How does a small helical protein hold on to a surface where aromatic rings and aliphatic side chains lie among polar and charged groups? It has to shield the greasy parts from water without leaving the polar ones short of partners. That is the problem posed by this site on the 6-Cys domain of sporozoite surface protein P36 from Plasmodium berghei. All structures and binding outcomes here are computed, and none comes from an experiment.

The target sequence is: YMCICLYIYTPVFMASLKEIEVGNYFICNLKDYPTGNCSVNHDYNKTIKLLCPIIHNKNNSDKTYDPSYCFKYDGIKDEFIINNKQNYIHNTLPGVILKSHIENDTYNLSIYPPFVVKEDITIVCICDSEKGNEGITPYLKINIKKA

The starting minibinder, of 94 residues, is: NSSNFEVKEDIIESFFKEFNVDESIQEYLRNFIQEIKEATKSEELFNKKIRRAAEILSELDPDELKNFGMNAEQAKKVAKDKKKYIDFFLELAQ

Co-folded model of the target and the binder:
């Protein structure tokens, strides 16, 4: 448990915990928890970070795919199917800001919910770490209140 | 009780005039500020949201400003003088 406490307080060490809350950040680590999920109740002053794994194929360390997407969630799990683009976050949460980068084989997605939210909404962000791999889909659920 | 405070229009107009802010950016900023004003119940919450906007603007790279709701031309102009827009939001939120 001493090692866990150390990892809570630094970005390098936070990779060992699934959900970390520090300062203005909520961090969902699905790189180290690839079958897990996170849930957060959002407030206007938080940045939400999602860490997704980037699995390079066995032949090289290729990072040519976008391993995440976010969409409105209506409470039915089969709606994790990403074929409905009208549910994508830019269509359902206007004014959302997304910033991403890749660091140490980890896809980092920062989510800044909009400054005005006109209705309660639930957003799900999934890690799709490798196309063609039919494993469990890890996800982050974001509950956003009207504000 | 949610609209008993006034947006500090003198600060907005002074900023636009002093820095010769492009008209399309003026319109964007007014709409942005007005949407926040209409959504907040108090001056305290309005100021917190405007300070948050300054924080986010300071974290974004130039090519990410389109995610702040600007078109590409607006984003380029703001990126050249990003600090003055950050300082404007901080002054407005005092």
């Amino acid at each position: 448990y001493m090692c866990i406490c150390l990892y809570i307080y630094t970005p390098v060490f936070m990779a060992s915990l699934k959900e970390i809350e520090v300062g203005n950040y909520f961090i969902c680590n699905l790189k180290d928890y690839p079958t897990g999920n996170c849930s957060v109740n959002h407030d206007y002053n938080k940045t939400i970070k999602l860490l997704c794994p980037i699995i390079h194929n066995k032949n090289n360390s290729d990072k040519t795919y976008d391993p995440s997407y976010c969409f409105k969630y209506d409470g039915i799990k089969d709606e994790f199917i990403i074929n409905n683009k009208q549910n994508y976050i830019h269509n359902t949460l206007p004014g959302v800001i997304l910033k991403s980068h890749i660091e140490n084989d980890t896809y980092n997605l920062s989510i800044y919910p909009p400054f005005v939210v006109k209705e309660d909404i639930t957003i799900v962000c999934i890690c799709d770490s490798e196309k063609g791999n039919e494993g469990i889909t890890p996800y982050l659920k974001i509950n956003i209140k009207k504000a | 009780n949610s609209s008993n405070f006034e947006v500090k229009e003198d600060i907005i107009e002074s900023f636009f005039k002093e820095f010769n802010v492009d008209e399309s950016i003026q319109e964007y900023l007014r709409n942005f500020i007005q949407e926040i004003k209409e959504a907040t119940k108090s001056e305290e919450l309005f100021n917190k949201k405007i300070r948050r906007a300054a924080e986010i603007l300071s974290e974004l790279d130039p090519d990410e400003l389109k995610n702040f709701g600007m078109n590409a031309e607006q984003a380029k102009k703001v990126a050249k003088d990003k600090k003055k827009y950050i300082d404007f939001f901080l002054e407005l939120a005092q």

Each step mutates the working design, meaning the best binder so far, and is judged against it. Residues belong to the binder unless assigned to the target.

Would L to A at position 45 help or hurt the interaction with the target?

Result: Hurt, the prediction says. L45, in helix 3, rests against target Y44, and alanine is probably too short to reach that ring. The variant cannot be placed reliably on the target, and leucine stays.

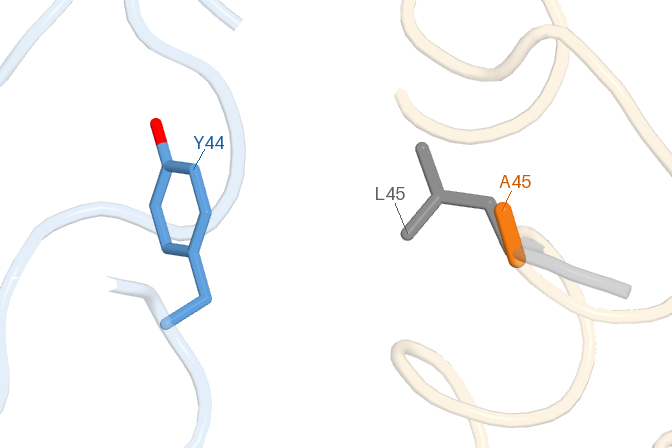
L to A at position 45 beside target Y44, with the old side chain gray, the new one orange and the target blue. These views use one predicted model apiece and draw its polar contacts as dashes; only those that persist from model to model count as bonds in the text.

Is A to H at position 53 tolerated without loss of affinity?

Result: No, predicted affinity is lost. A53, also in helix 3, sets its methyl group against target F115. Histidine may crowd that ring, although the variant's binding geometry is uncertain. Alanine is kept.

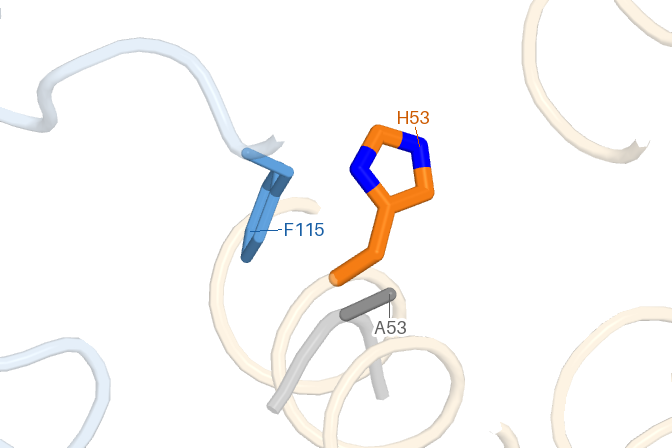
A to H at position 53, next to target F115.

Would L to A at position 45, N to K at position 47 and R to F at position 52 leave the binder binding any differently?

Result: Yes, more weakly in the model, so all three are dropped. In the working design, N47 has no consistent partner, while R52 lies against target N45 and F115 and hydrogen-bonds to target T47. The new contacts are unresolved. Shortening L45 is unfavorable by itself and could account for the loss, so this step says little about the other two mutations.

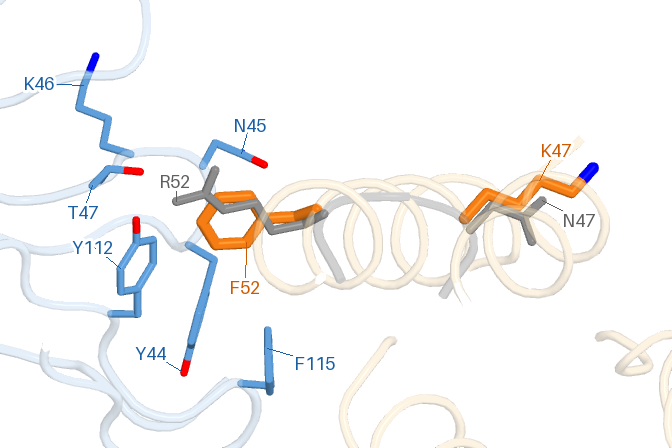
R to F at position 52 and N to K at position 47, with target Y44, N45, T47 and F115.

Does combining K to M at position 49, A to I at position 53 and L to W at position 60 reduce affinity?

Result: Yes, computed affinity seems to decrease, and the working design stands. K49, in helix 3, touches target Y44 and hydrogen-bonds to the backbone of target F115, while the loop residue L60 meets target I97. Methionine cannot make that bond, and the other two mutations add bulk. With no dependable structure for the variant, any of them could be responsible.

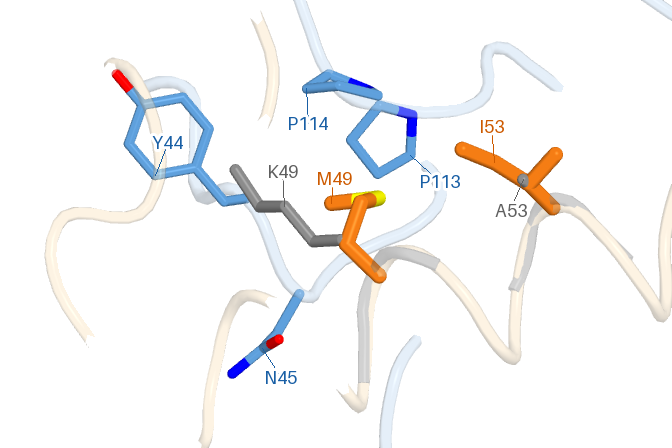
K to M at position 49 and A to I at position 53 near target Y44, N45 and P113, with the old binder overlaid on the new pose.

Would K to M at position 49, E to W at position 59 and E to W at position 64 hurt the binder's grip?

Result: Yes, they are expected to weaken binding, and none is kept. E59, in helix 3, hydrogen-bonds to target Y25 and Y112, and E64, in helix 4, forms a salt bridge with target K99. Trading three charged side chains for hydrophobic ones plausibly sacrifices these links along with the K49 bond, though the new arrangement is unclear.

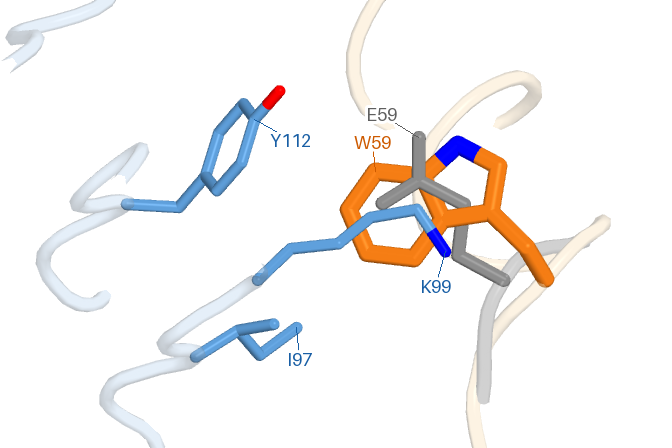
E to W at position 59 near target I97, K99 and Y112, with the old binder overlaid on the new pose.

Would R to W at position 52 help or hurt the interaction?

Result: Neither, really, as predicted. A broad ring might make up for losing arginine's hydrogen bond to target T47, but the modelled placement is too doubtful to confirm it. The mutation is not carried forward.

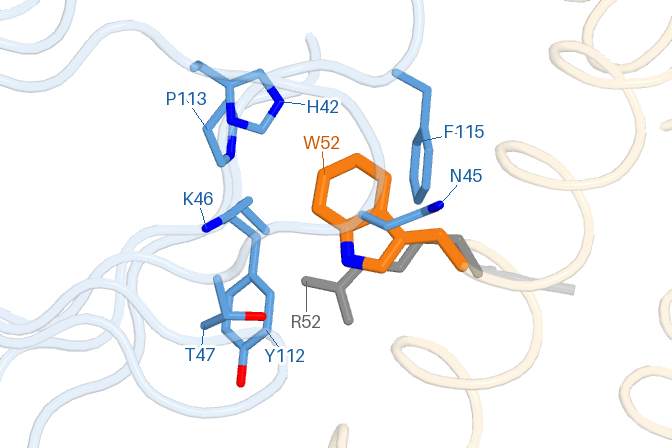
R to W at position 52 among target H42, N45, T47, Y112 and F115.

Are I to V at position 36, L to V at position 60 and F to W at position 68 tolerated without loss of affinity?

Result: Yes, and predicted affinity even improves, making this the working design. In helix 2, V36 only grazes target F115 and V116, whereas isoleucine sits against that phenylalanine. V60 keeps the contact with target I97 and adds target Y112. W68, in helix 4, spans target I97 and F115 as F68 does, and E64 now also reaches target I97. Fuller coverage of this hydrophobic patch may explain the gain, but no single mutation can be credited.

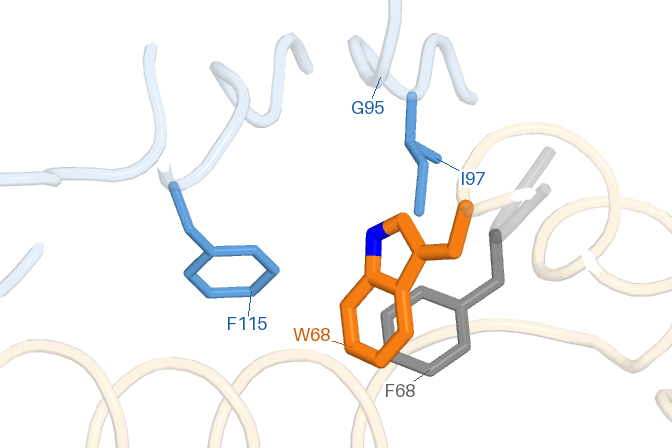
F to W at position 68, with target G95, I97 and F115.

Would A to W at position 53 make the binder bind any differently from the working design?

Result: Yes, far more weakly, by prediction, and no trustworthy complex emerges. Like histidine, and isoleucine in combination, tryptophan puts a bigger group where a methyl meets target F115. The likely lesson is that there is little room here, and A53 remains.

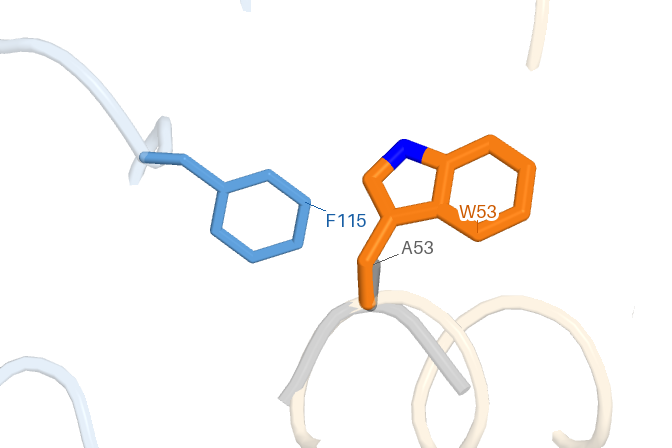
A to W at position 53, beside target F115.

Does E to V at position 59 reduce the binder's affinity?

Result: Yes, modelled affinity seems to fall. Valine preserves the backbone hydrogen bond to target K99 but loses the bonds to target Y25 and Y112, which suggests that the carboxylate matters. Elsewhere, R52 shifts from target F115 to target Y44, and E64 leaves target I97. New contacts from K48 to target N45 and from N67 to target G95 apparently do not compensate, so glutamate is retained.

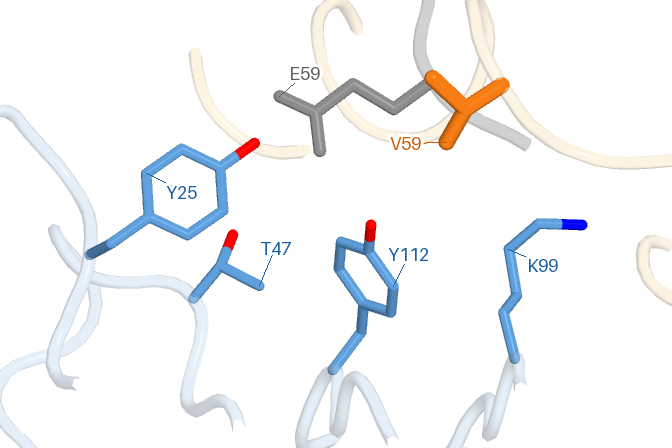
E to V at position 59, with target Y25, T47, K99 and Y112.

Would I to V at position 56 hurt the binder's grip on the target?

Result: No, it is predicted to improve it greatly, and V56 joins the working design. Either side chain at this helix 3 position nestles against target Y112 and F115. Nearby, R52 exchanges target N45 for target Y44, and E59 gains a hydrogen bond to target T47. Removing one carbon may let the helix seat more comfortably, but the contacts alone do not explain so large a gain.

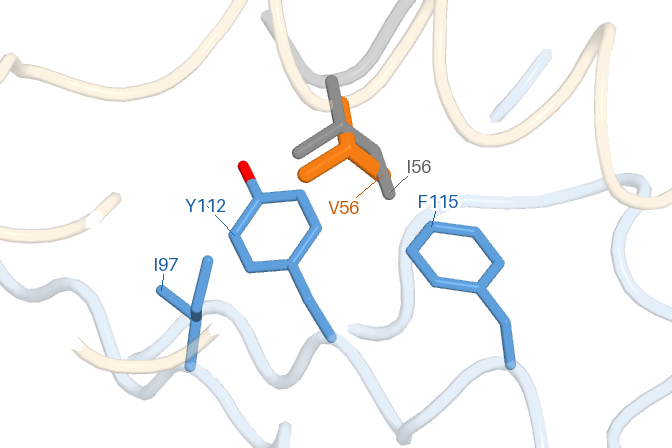
I to V at position 56, with target I97, Y112 and F115.

Would V to I at position 36, R to F at position 52 and N to Q at position 67 help or hurt?

Result: Help, slightly, in the calculation, and all three enter the working design. I36 regains its hold on target F115. F52 gives up hydrogen bonds to target T47 and the backbone of target K46, but adds target H42 and Y112 to its neighbors, a largely aromatic setting that should suit a phenyl ring. Q67, in helix 4, stays on target I97 while losing bonds to the backbone of target G95 and V96. E59 switches a hydrogen bond from target T47 to target Y25, and K48 leaves target Y44. The small margin may reflect these trade-offs.

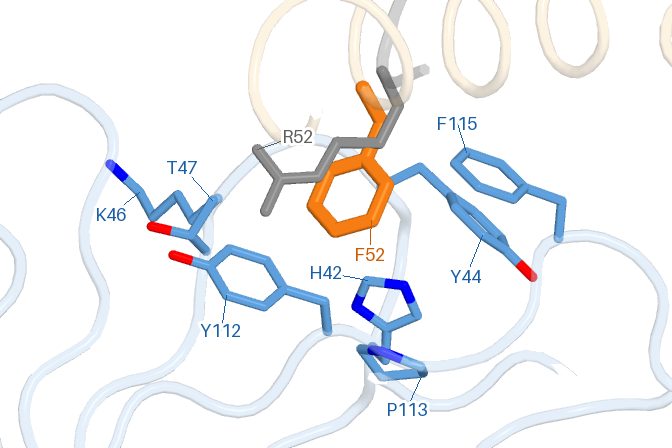
R to F at position 52 among target H42, Y44, T47, Y112 and F115.

Is F to M at position 32 tolerated without loss of affinity?

Result: Yes, with computed affinity essentially unchanged. Both side chains reach from helix 2 to target F115, so a nonpolar contact seems sufficient, with or without a ring. The working design keeps F32.

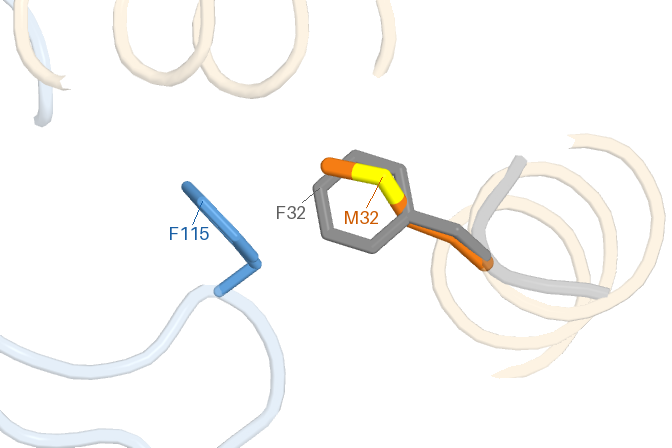
F to M at position 32, beside target F115.

Would K to F at position 49, F to W at position 52 and Q to L at position 67 leave the binder binding any differently?

Result: Yes, it is expected to bind far more weakly, and the set is discarded. In the working design, K49 runs along target Y44, F115 and A147 and hydrogen-bonds to the backbones of the last two, which phenylalanine's ring cannot do. W52 might also crowd the aromatic cluster, while L67 replaces a polar neighbor of target I97. The variant has no convincing placement, so the cause remains open.

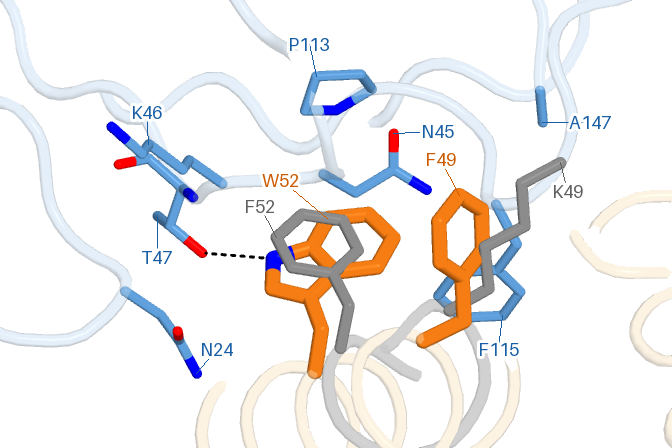
F to W at position 52 and K to F at position 49, with target N45, T47, F115 and A147.

Does combining F to M at position 52, D to Q at position 61 and W to V at position 68 reduce affinity?

Result: No, predicted affinity seems steady, and the working design is unchanged. M52 still touches target Y44, Y112 and F115, trading target H42 and T47 for target K46. In the loop, Q61 merely brushes target K99, with which D61 forms a salt bridge. V68 keeps target I97 and swaps target F115 for target G95. Q67 gains a bond to the backbone of target L98, but L45 leaves target Y44 and E59 loses both tyrosine bonds. The contacts do not explain why these losses cost so little.

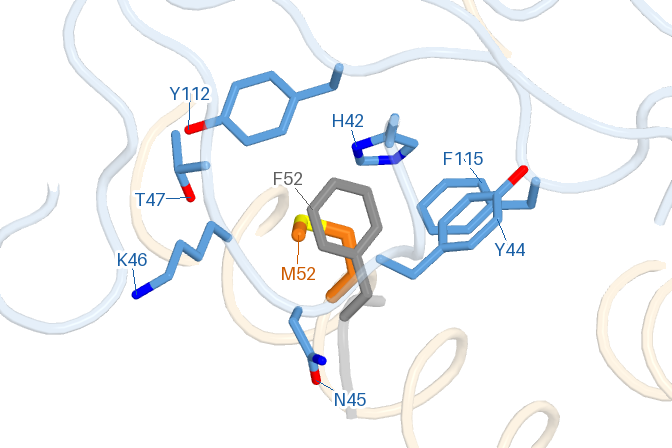
F to M at position 52, with target H42, Y44, K46, Y112 and F115.

The best design overall carries F52, V56, V60, Q67 and W68. It is predicted to bind far better than the start, and its interface is modelled with confidence.

Its sequence is: NSSNFEVKEDIIESFFKEFNVDESIQEYLRNFIQEIKEATKSEELFNKKIRFAAEVLSEVDPDELKQWGMNAEQAKKVAKDKKKYIDFFLELAQ

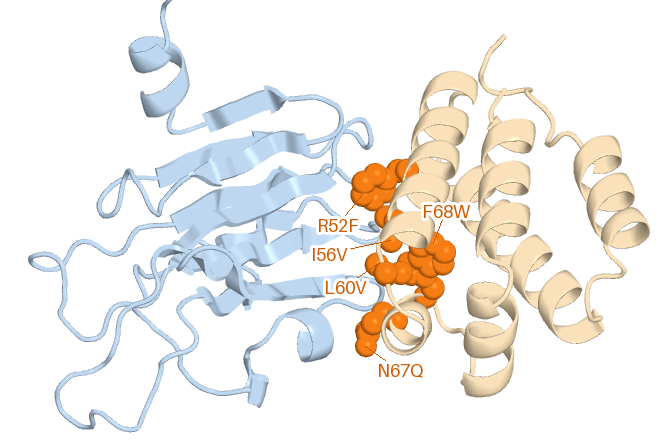
The final complex, with the target pale blue, the binder pale orange and the side chains that differ from the start as orange spheres.

What does this target want from a binder? The predictions favor a close-fitting nonpolar surround for target F115, built from F or M at position 32, I36, F52 and a small A53. They favor valine over isoleucine at position 56, against target Y112, the clearest gain from a single mutation. V60 and W68 cover target I97, although their benefit appears only in combination, and positions 52 and 68 both allow some variety.

Around that core, the predictions favor leucine at position 45 against target Y44, lysine at position 49 to bond with the target backbone, glutamate at position 59 facing target Y25 and Y112, and an acidic partner for target K99. They argue against enlarging A53, trimming L45 to alanine or making E59 hydrophobic. Hydrophobic replacements for K49 and E64 also look unfavorable, though that evidence comes only from combined mutations.